Minibinder variants against a predicted mannose-6-phosphate isomerase

The target was a predicted mannose-6-phosphate isomerase from Bacillota.

Target sequence: MKLIRKDQAIHVDKTNGTKVDYYLLNDAEIHYNKINPRTLQEWHRHHRISENIFILKGKLVYRYLDEANKEQSLKLKQGDLLSVDKDIHTFENQTDEVVEFIVFRYLPSYKNQSEMIKNDKEIIER

Starting binder sequence: MSEYEELEEEFKRDFPEAFEEFMKKIEEKVEELKREGVKKPRELAMRAFRNPRTLRSFLRYVKENKLNKDEIVELGMKLVDYDMS

Folding the sequences together gives this model.
């Protein structure tokens, strides 16, 4: 068992106005993000990682380049999950409130992991 | 002595080889930033670690997870890159 309390996460205040707590696990990273009002993150892409964004509070805009290299956007709200693939993208807080979201990043090692996860549980009678 | 200076001394004292290699990587980053026209390249390269909260959380992580020299340097530079991205 591993417990990482909030004050044990690695904290970074980014120059772009995003505050991040990094929870580093063997197989994954979980990033707790607070992005200030009117803040645009850097444009970037991932080559191998799976990145998943879950909105905790506020409205976040996902901006990306489609296959024709045209800029598109998608509005995300509380409770939404976005799975990001290899698109060139960024996130923007276009509101006057702090937006809070969790990023889940991992390197996919197996396809169709859902069945393995489902079948891995053992019930222990006590 | 400032909180940063105390934490920097802790880094040097507890992980001297990792600190030396980390600072070497920082100097390489500084030269890269100079070539890109950055006006205060050392200030930018060290910005993440000059925040005492970042340095404290980093050193605690290093100790709790018993990272070796190479792992300490890799994580340190990862946080520098995260601050800039």
């Amino acid at each position: 068992m591993k417990l990482i309390r909030k004050d044990q996460a690695i904290h970074v205040d980014k120059t772009n106005g995003t505050k991040v707590d990094y929870y580093l696990l063997n197989d994954a990273e979980i990033h707790y993000n607070k992005i200030n009002p009117r803040t645009l993150q850097e444009w970037h892409r991932h080559h191998r990682i799976s990145e998943n964004i879950f909105i905790l509070k506020g409205k976040l805009v996902y901006r990306y380049l489609d296959e024709a290299n045209k800029e598109q956007s998608l509005k995300l709200k509380q409770g939404d999950l976005l799975s990001v693939d290899k698109d060139i993208h960024t996130f923007e807080n276009q509101t006057d409130e702090v937006v809070e979201f969790i990023v889940f990043r991992y390197l996919p090692s197996y396809k169709n992991q859902s069945e393995m996860i489902k079948n891995d549980k053992e019930i222990i009678e006590r | 002595m400032s909180e940063y200076e105390e934490l920097e001394e802790e880094f040097k004292r507890d992980f001297p080889e990792a600190f030396e290699e980390f600072m070497k990587k920082i100097e390489e980053k500084v030269e890269e930033l100079k070539r890109e026209g950055v006006k205060k390249p050392r200030e930018l390269a060290m910005r993440a670690f000059r925040n005492p909260r970042t340095l404290r959380s980093f050193l605690r992580y290093v100790k709790e997870n018993k990272l070796n020299k190479d792992e300490i340097v890799e994580l340190g530079m990862k946080l520098v890159d995260y601050d800039m991205s």

All structures and binding outcomes here were predicted by computation, not measured.

Trial 1. The starting binder served as the first template, the design against which a variant was compared. E43K reversed the charge of its Glu43, a helix 3 residue with no stable target contact. Predicted binding was unchanged, and the edit was not kept. Lys43 also made no lasting contact, which probably explained why the charge mattered little.

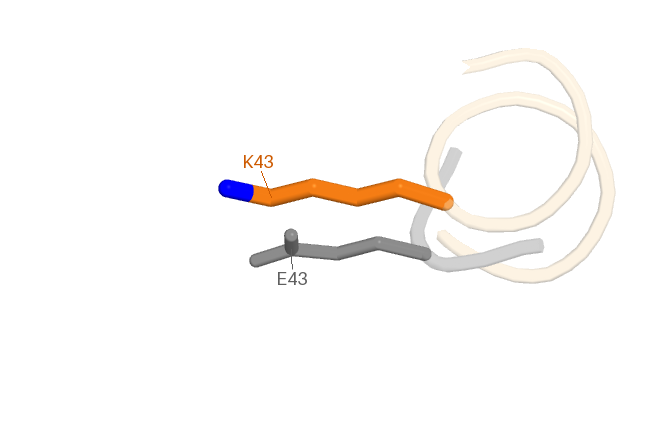
The binder's E43K edit, with the old side chain in gray and the new in orange; target residues, blue in close-ups, are too distant to appear here. These views use one predicted model apiece and draw its polar contacts as dashes; the text counts only contacts that most of the models share.

Trial 2. Y82E replaced the binder's Tyr82 in helix 5, which lay against target Tyr22 and hydrogen-bonded to target Glu29. The modelled interface improved, and this variant became the template. Glu82 still touched Tyr22, now with a hydrogen bond, and formed a salt bridge with target Lys14. Nearby, binder Asp83 gained a backbone hydrogen bond to target Thr15, and binder Ser85 added bonds to target Lys14 and Asn16. A carboxylate apparently suited this basic, polar patch better than an aromatic ring.

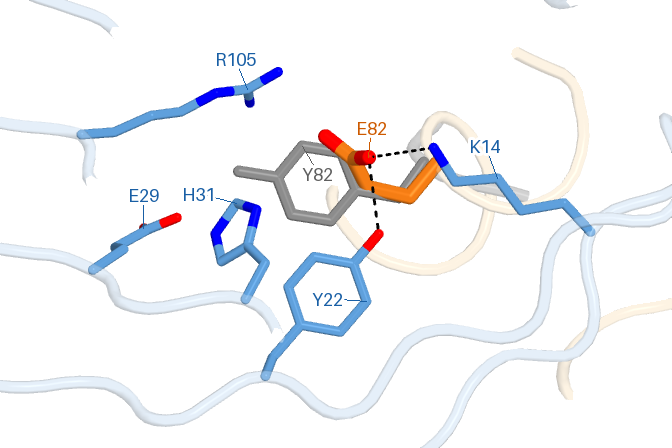
Y82E beside target Lys14, Tyr22, Glu29, His31 and Arg105.

Trial 3. T54V exchanged a hydroxyl for a methyl group at binder Thr54, in helix 4, which touched target His11 and hydrogen-bonded to its backbone. Computed binding went down sharply, and Thr54 was retained. The variant could not be placed reliably on the target. Because valine is close to threonine in size and branching, the missing hydrogen bond was the likely cause.

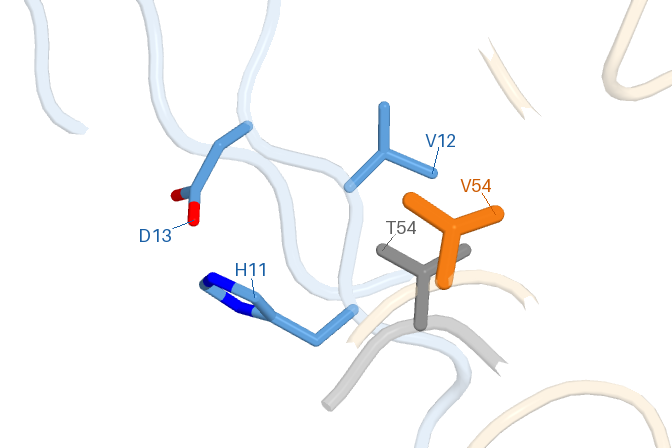
T54V beside target His11, Val12 and Asp13.

Trial 4. D83G removed the side chain of binder Asp83, in helix 5, which contacted target Val12 and bonded through its backbone to target Thr15. Predicted binding was essentially unchanged, so the template stood. Gly83 preserved the Thr15 bonds but gave up the Val12 contact, suggesting that the aspartate side chain offered little net benefit.

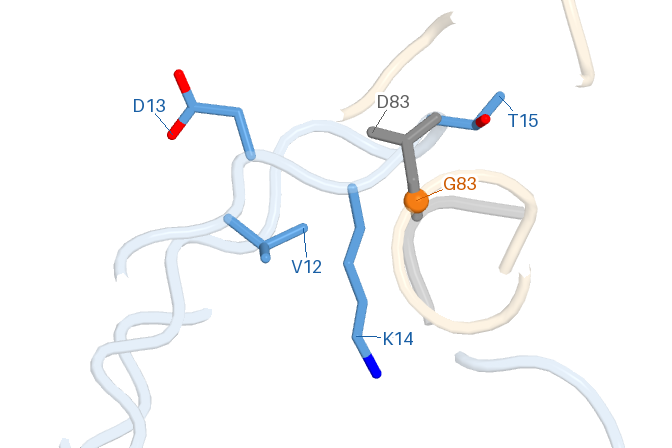
D83G near target Val12, Asp13, Lys14 and Thr15.

Trial 5. D83A put a methyl group at the same binder position, where aspartate met target Val12 and Thr15. Computed binding went up, and the edit joined the template. Ala83 only grazed the target from Val12 to Thr15. Binder Arg47 gained a hydrogen bond to the backbone of target Lys14, while binder Ser85 traded bonds to target Lys14 and Asn16 for bonds to Thr15. Alanine may have helped by shedding charge and bulk while supporting the helix better than glycine.

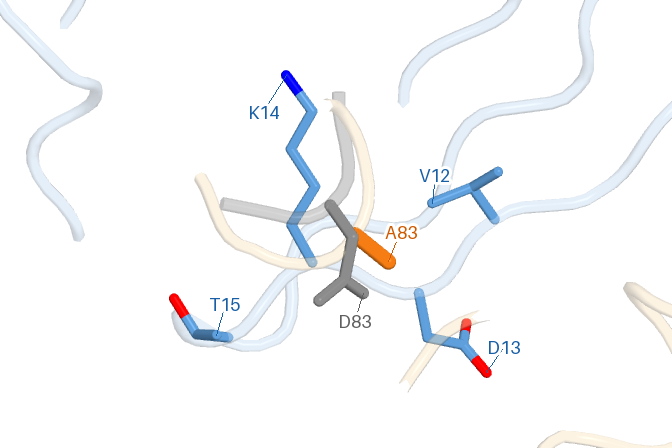
D83A near target Val12, Asp13, Lys14 and Thr15.

Trial 6. A83E placed a long acidic side chain at binder Ala83, which had brushed target residues Val12 to Thr15. The modelled interface deteriorated greatly, and alanine stayed. Glu83 contacted target Val12 and Lys14 and hydrogen-bonded to Thr15, but binder Arg47 lost its bonds to the backbone of target Asp13 and Lys14. Accommodating a large charged group probably cost more than its new contacts repaid.

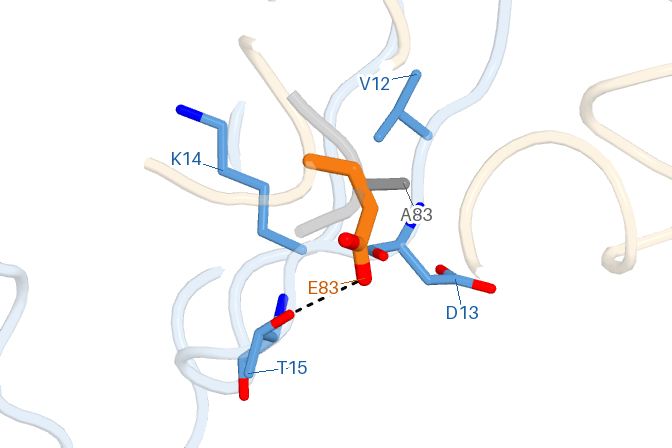
A83E near target Val12, Asp13, Lys14 and Thr15.

Trial 7. Y61I and E82M were made together. Binder Tyr61, in helix 4, rested on target Ile10 and Leu24, while binder Glu82 bonded to target Lys14 and Tyr22. Predicted binding was greatly reduced, and neither edit was kept. No dependable model of the complex emerged. Lost aromatic packing, lost charge pairing or both could have been responsible, as this trial did not separate them.

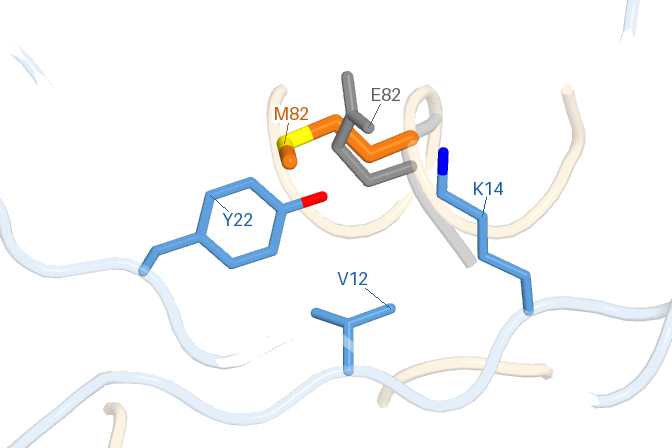
E82M with target Val12, Lys14 and Tyr22, the variant superimposed on the earlier design's pose.

Trial 8. L59I moved the branch point of binder Leu59, a helix 4 residue without persistent target contacts. Computed binding held steady, and leucine was retained. Ile59 likewise stayed out of the interface, and the binder seemed to tolerate either hydrophobic shape.

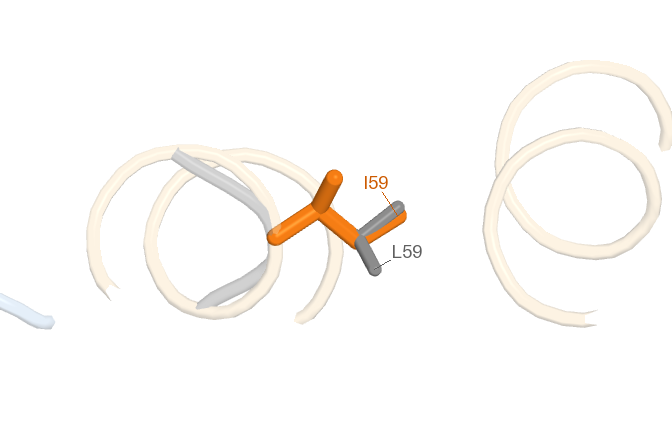
L59I, with no target residue near enough to draw.

Trial 9. L75I made the same exchange at binder Leu75, in helix 5, which touched target Ile10. The modelled interface was about as good as before, and the template remained. Ile75 contacted target Leu24 instead, apparently swapping one hydrophobic contact for a comparable one. New hydrogen bonds from binder Glu64 and Asn65 to target Gln8 and Lys2, respectively, brought no evident advantage.

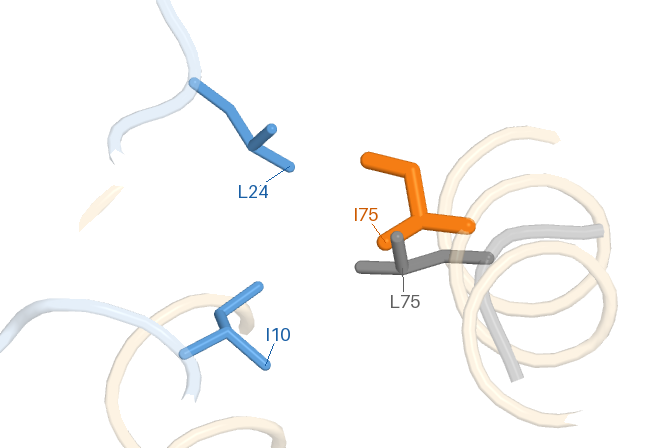
L75I beside target Ile10 and Leu24.

Trial 10. R53V shortened binder Arg53, in helix 4, which lay against target His11 and formed a salt bridge with target Asp21, although it sat near the like charge of target Lys6. The edit was predicted to diminish binding and was dropped. Val53 kept only the His11 contact. The salt bridge was probably worth more than relief from any repulsion by Lys6.

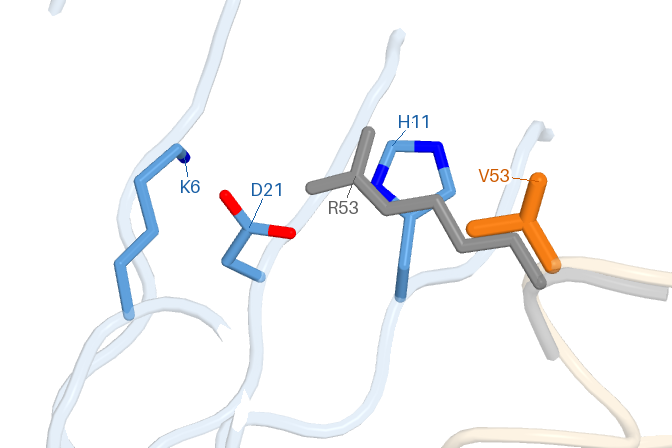
R53V among target Lys6, His11 and Asp21.

Trial 11. R47E and K78Y were combined. Binder Arg47, in helix 3, touched target Thr15 and bonded to the backbone of target Asp13 and Lys14; binder Lys78, in helix 5, formed a salt bridge with target Glu29. Predicted binding was improved, and both edits entered the template. Glu47 retained only the Thr15 contact, whereas Tyr78 lay against Glu29 and hydrogen-bonded to it and to target Arg105. Binder Glu82 switched its salt bridge from Lys14 to Arg105. This network may have outweighed the lost backbone bonds, but neither edit was tested alone.

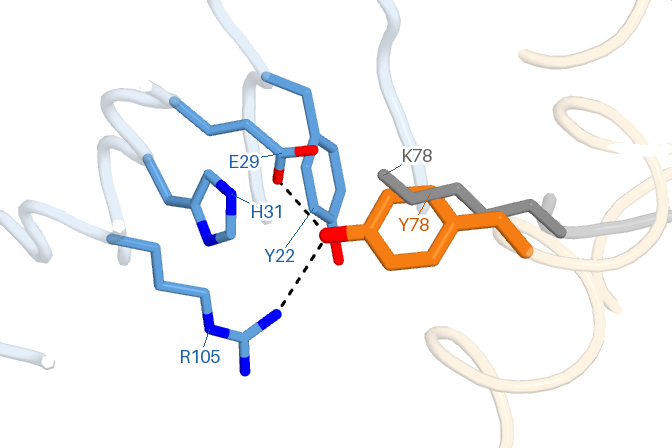
K78Y among target Tyr22, Glu29, His31 and Arg105.

Trial 12. Y61I, now on its own, removed the binder ring that covered target Ile10 and Leu24. Computed binding went down steeply, and Tyr61 was kept. The variant had no trustworthy bound arrangement, perhaps because the shorter isoleucine could not span this hydrophobic patch. This edit could therefore have sufficed for the loss in trial 7, leaving the effect of E82M unresolved.

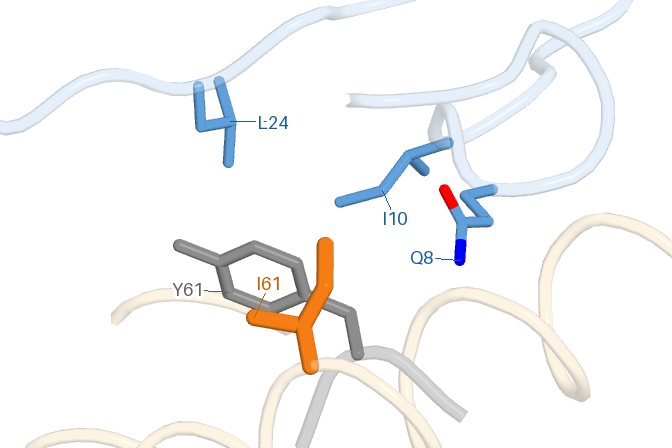
Y61I beside target Gln8, Ile10 and Leu24.

Trial 13. E82N substituted a shorter, neutral amide for binder Glu82, which hydrogen-bonded to target Tyr22 and paired with target Arg105. The modelled interface deteriorated, so glutamate remained. Asn82 still touched Tyr22 but made neither the hydrogen bond nor the salt bridge. Together with trial 2, this suggested a preference for a negative charge with enough reach.

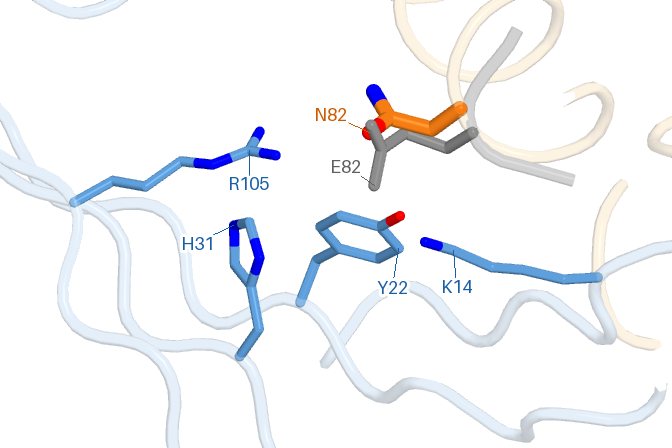
E82N among target Lys14, Tyr22, His31 and Arg105.

Trial 14. E21I introduced a hydrophobic side chain at binder Glu21, in helix 2, which had no consistent partner on the target. Predicted binding was unchanged, and the edit was set aside. Ile21 found no partner either, as expected for a position outside the interface.

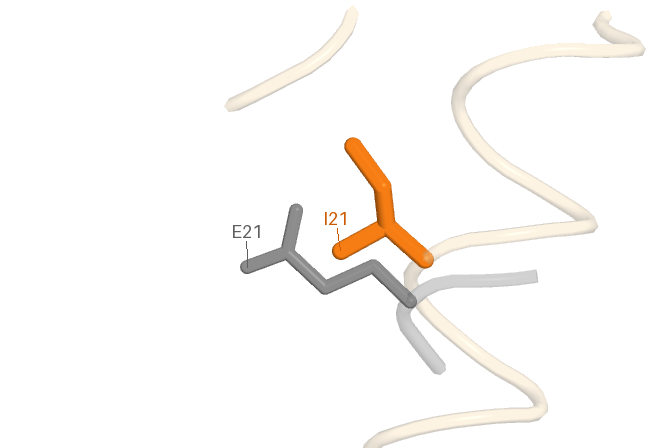
E21I, with no target residue within drawing range.

Trial 15. E47H replaced binder Glu47, which rested against target Thr15. The edit was predicted to boost binding and was carried into the template. His47 kept that contact and restored the hydrogen bond to the backbone of target Asp13. Histidine, like the original arginine and unlike a glutamate carboxylate, can donate a hydrogen bond, which probably accounted for the gain. Removing a negative charge near Asp13 may also have helped.

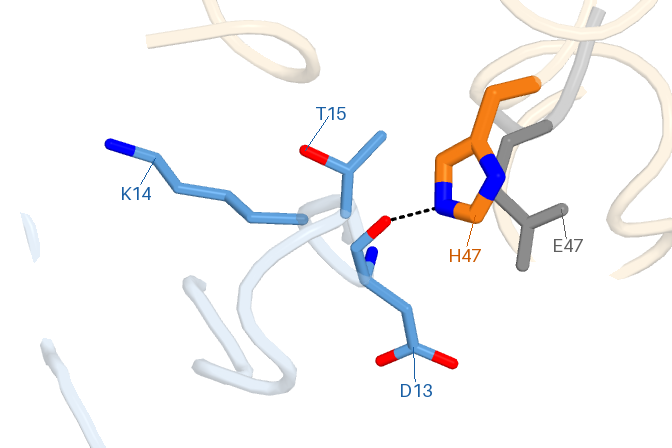
E47H beside target Asp13, Lys14 and Thr15.

Trial 16. E64L altered binder Glu64, in helix 4, which made glancing contact with target Gln8. Computed binding stayed level, and the template was retained. Leu64 only skimmed Gln8 as well, so this peripheral site seemed to offer little surface for a hydrophobic group to bury.

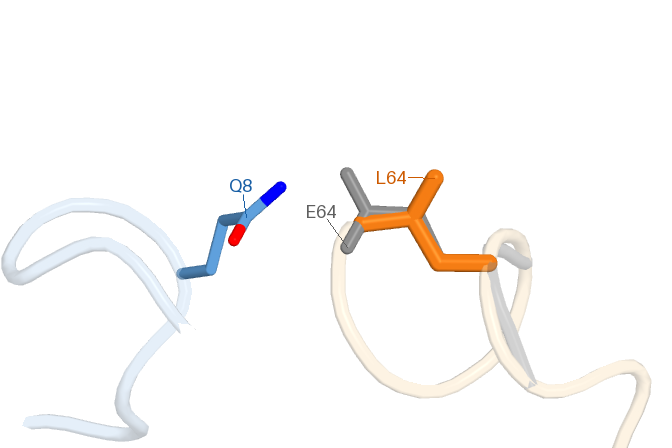
E64L near target Gln8, with the old binder superimposed on the new pose.

Trial 17. G37K added a basic side chain at binder Gly37, a loop residue with no sustained target contact. The modelled interface neither improved nor deteriorated appreciably, and glycine stayed. Lys37 did not engage the target, presumably lying too far away.

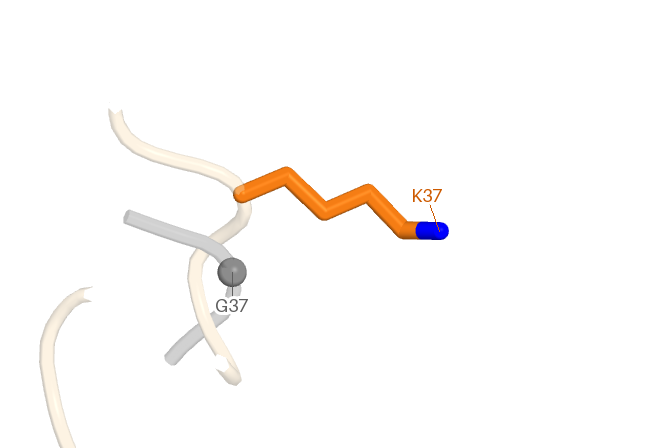
G37K, with no target residue close enough to show.

Trial 18. T54H placed an imidazole ring at binder Thr54, which contacted target His11 and bonded to its backbone. Predicted binding was greatly reduced, and the edit was rejected. His54 touched target His11, Val12 and Asp13 and bonded to the backbone of Asp13 instead. Binder Asn51, Arg53 and Leu75 lost their respective interactions with target Asp13, Asp21 and Leu24, while binder Leu75 and Tyr78 met target Tyr110. The larger ring seemed to shift the whole binder. With trial 3, this implied that the position needed both small size and a hydrogen-bonding group.

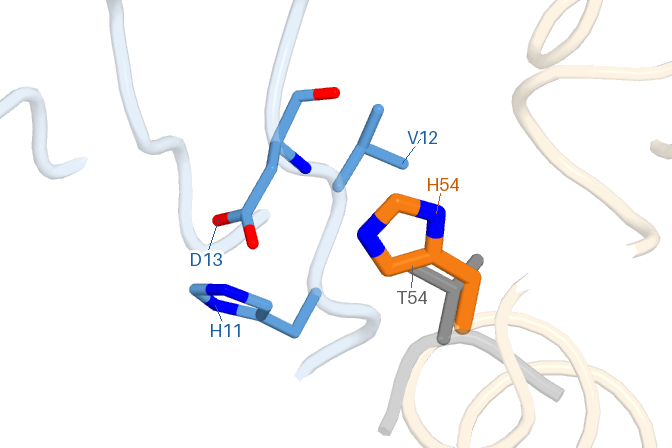
T54H beside target His11, Val12 and Asp13.

The best design was the template from trial 15, which differed from the start by R47H, K78Y, Y82E and D83A. Its predicted binding was greatly improved over the start, and its interface was modelled with confidence.

Final binder sequence: MSEYEELEEEFKRDFPEAFEEFMKKIEEKVEELKREGVKKPRELAMHAFRNPRTLRSFLRYVKENKLNKDEIVELGMYLVDEAMS

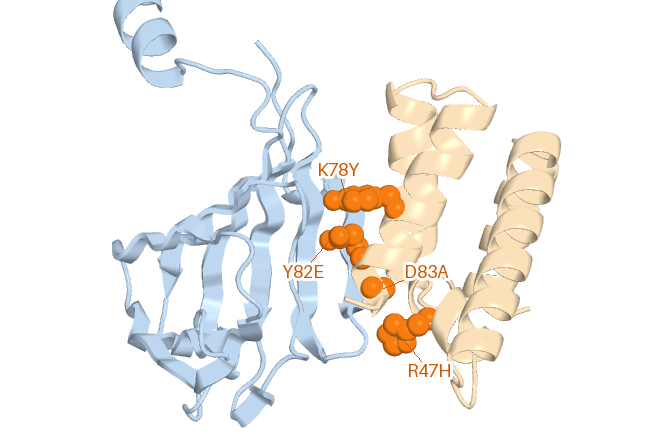
The final complex, with the target in pale blue, the binder in pale orange and the side chains that differ from the start as orange spheres.

Overall, the predictions favored a binder that hydrogen-bonded along the target strand containing His11 and Asp13, using a compact hydroxyl at Thr54 and a donor such as His47, accompanied by Asn51 and Ser57. They favored the binder's aromatic Tyr61 over target Ile10 and Leu24, beside its hydrophobic Leu75 and Leu79. Long, complementary charges were preferred, with binder Arg53 facing target Asp21 and binder Glu82 reaching target Arg105 and Tyr22. Binder Tyr78 linked target Glu29 and Arg105, although its separate contribution was unknown, and binder position 83 did best with a small, helix-forming alanine. The changes to avoid in the binder were removing the hydroxyl or adding bulk at 54, trading the ring at 61 for isoleucine, using short neutral residues at 53 or 82, and placing glutamate at 83. Edits at the rim or outside the interface made little difference to predicted binding.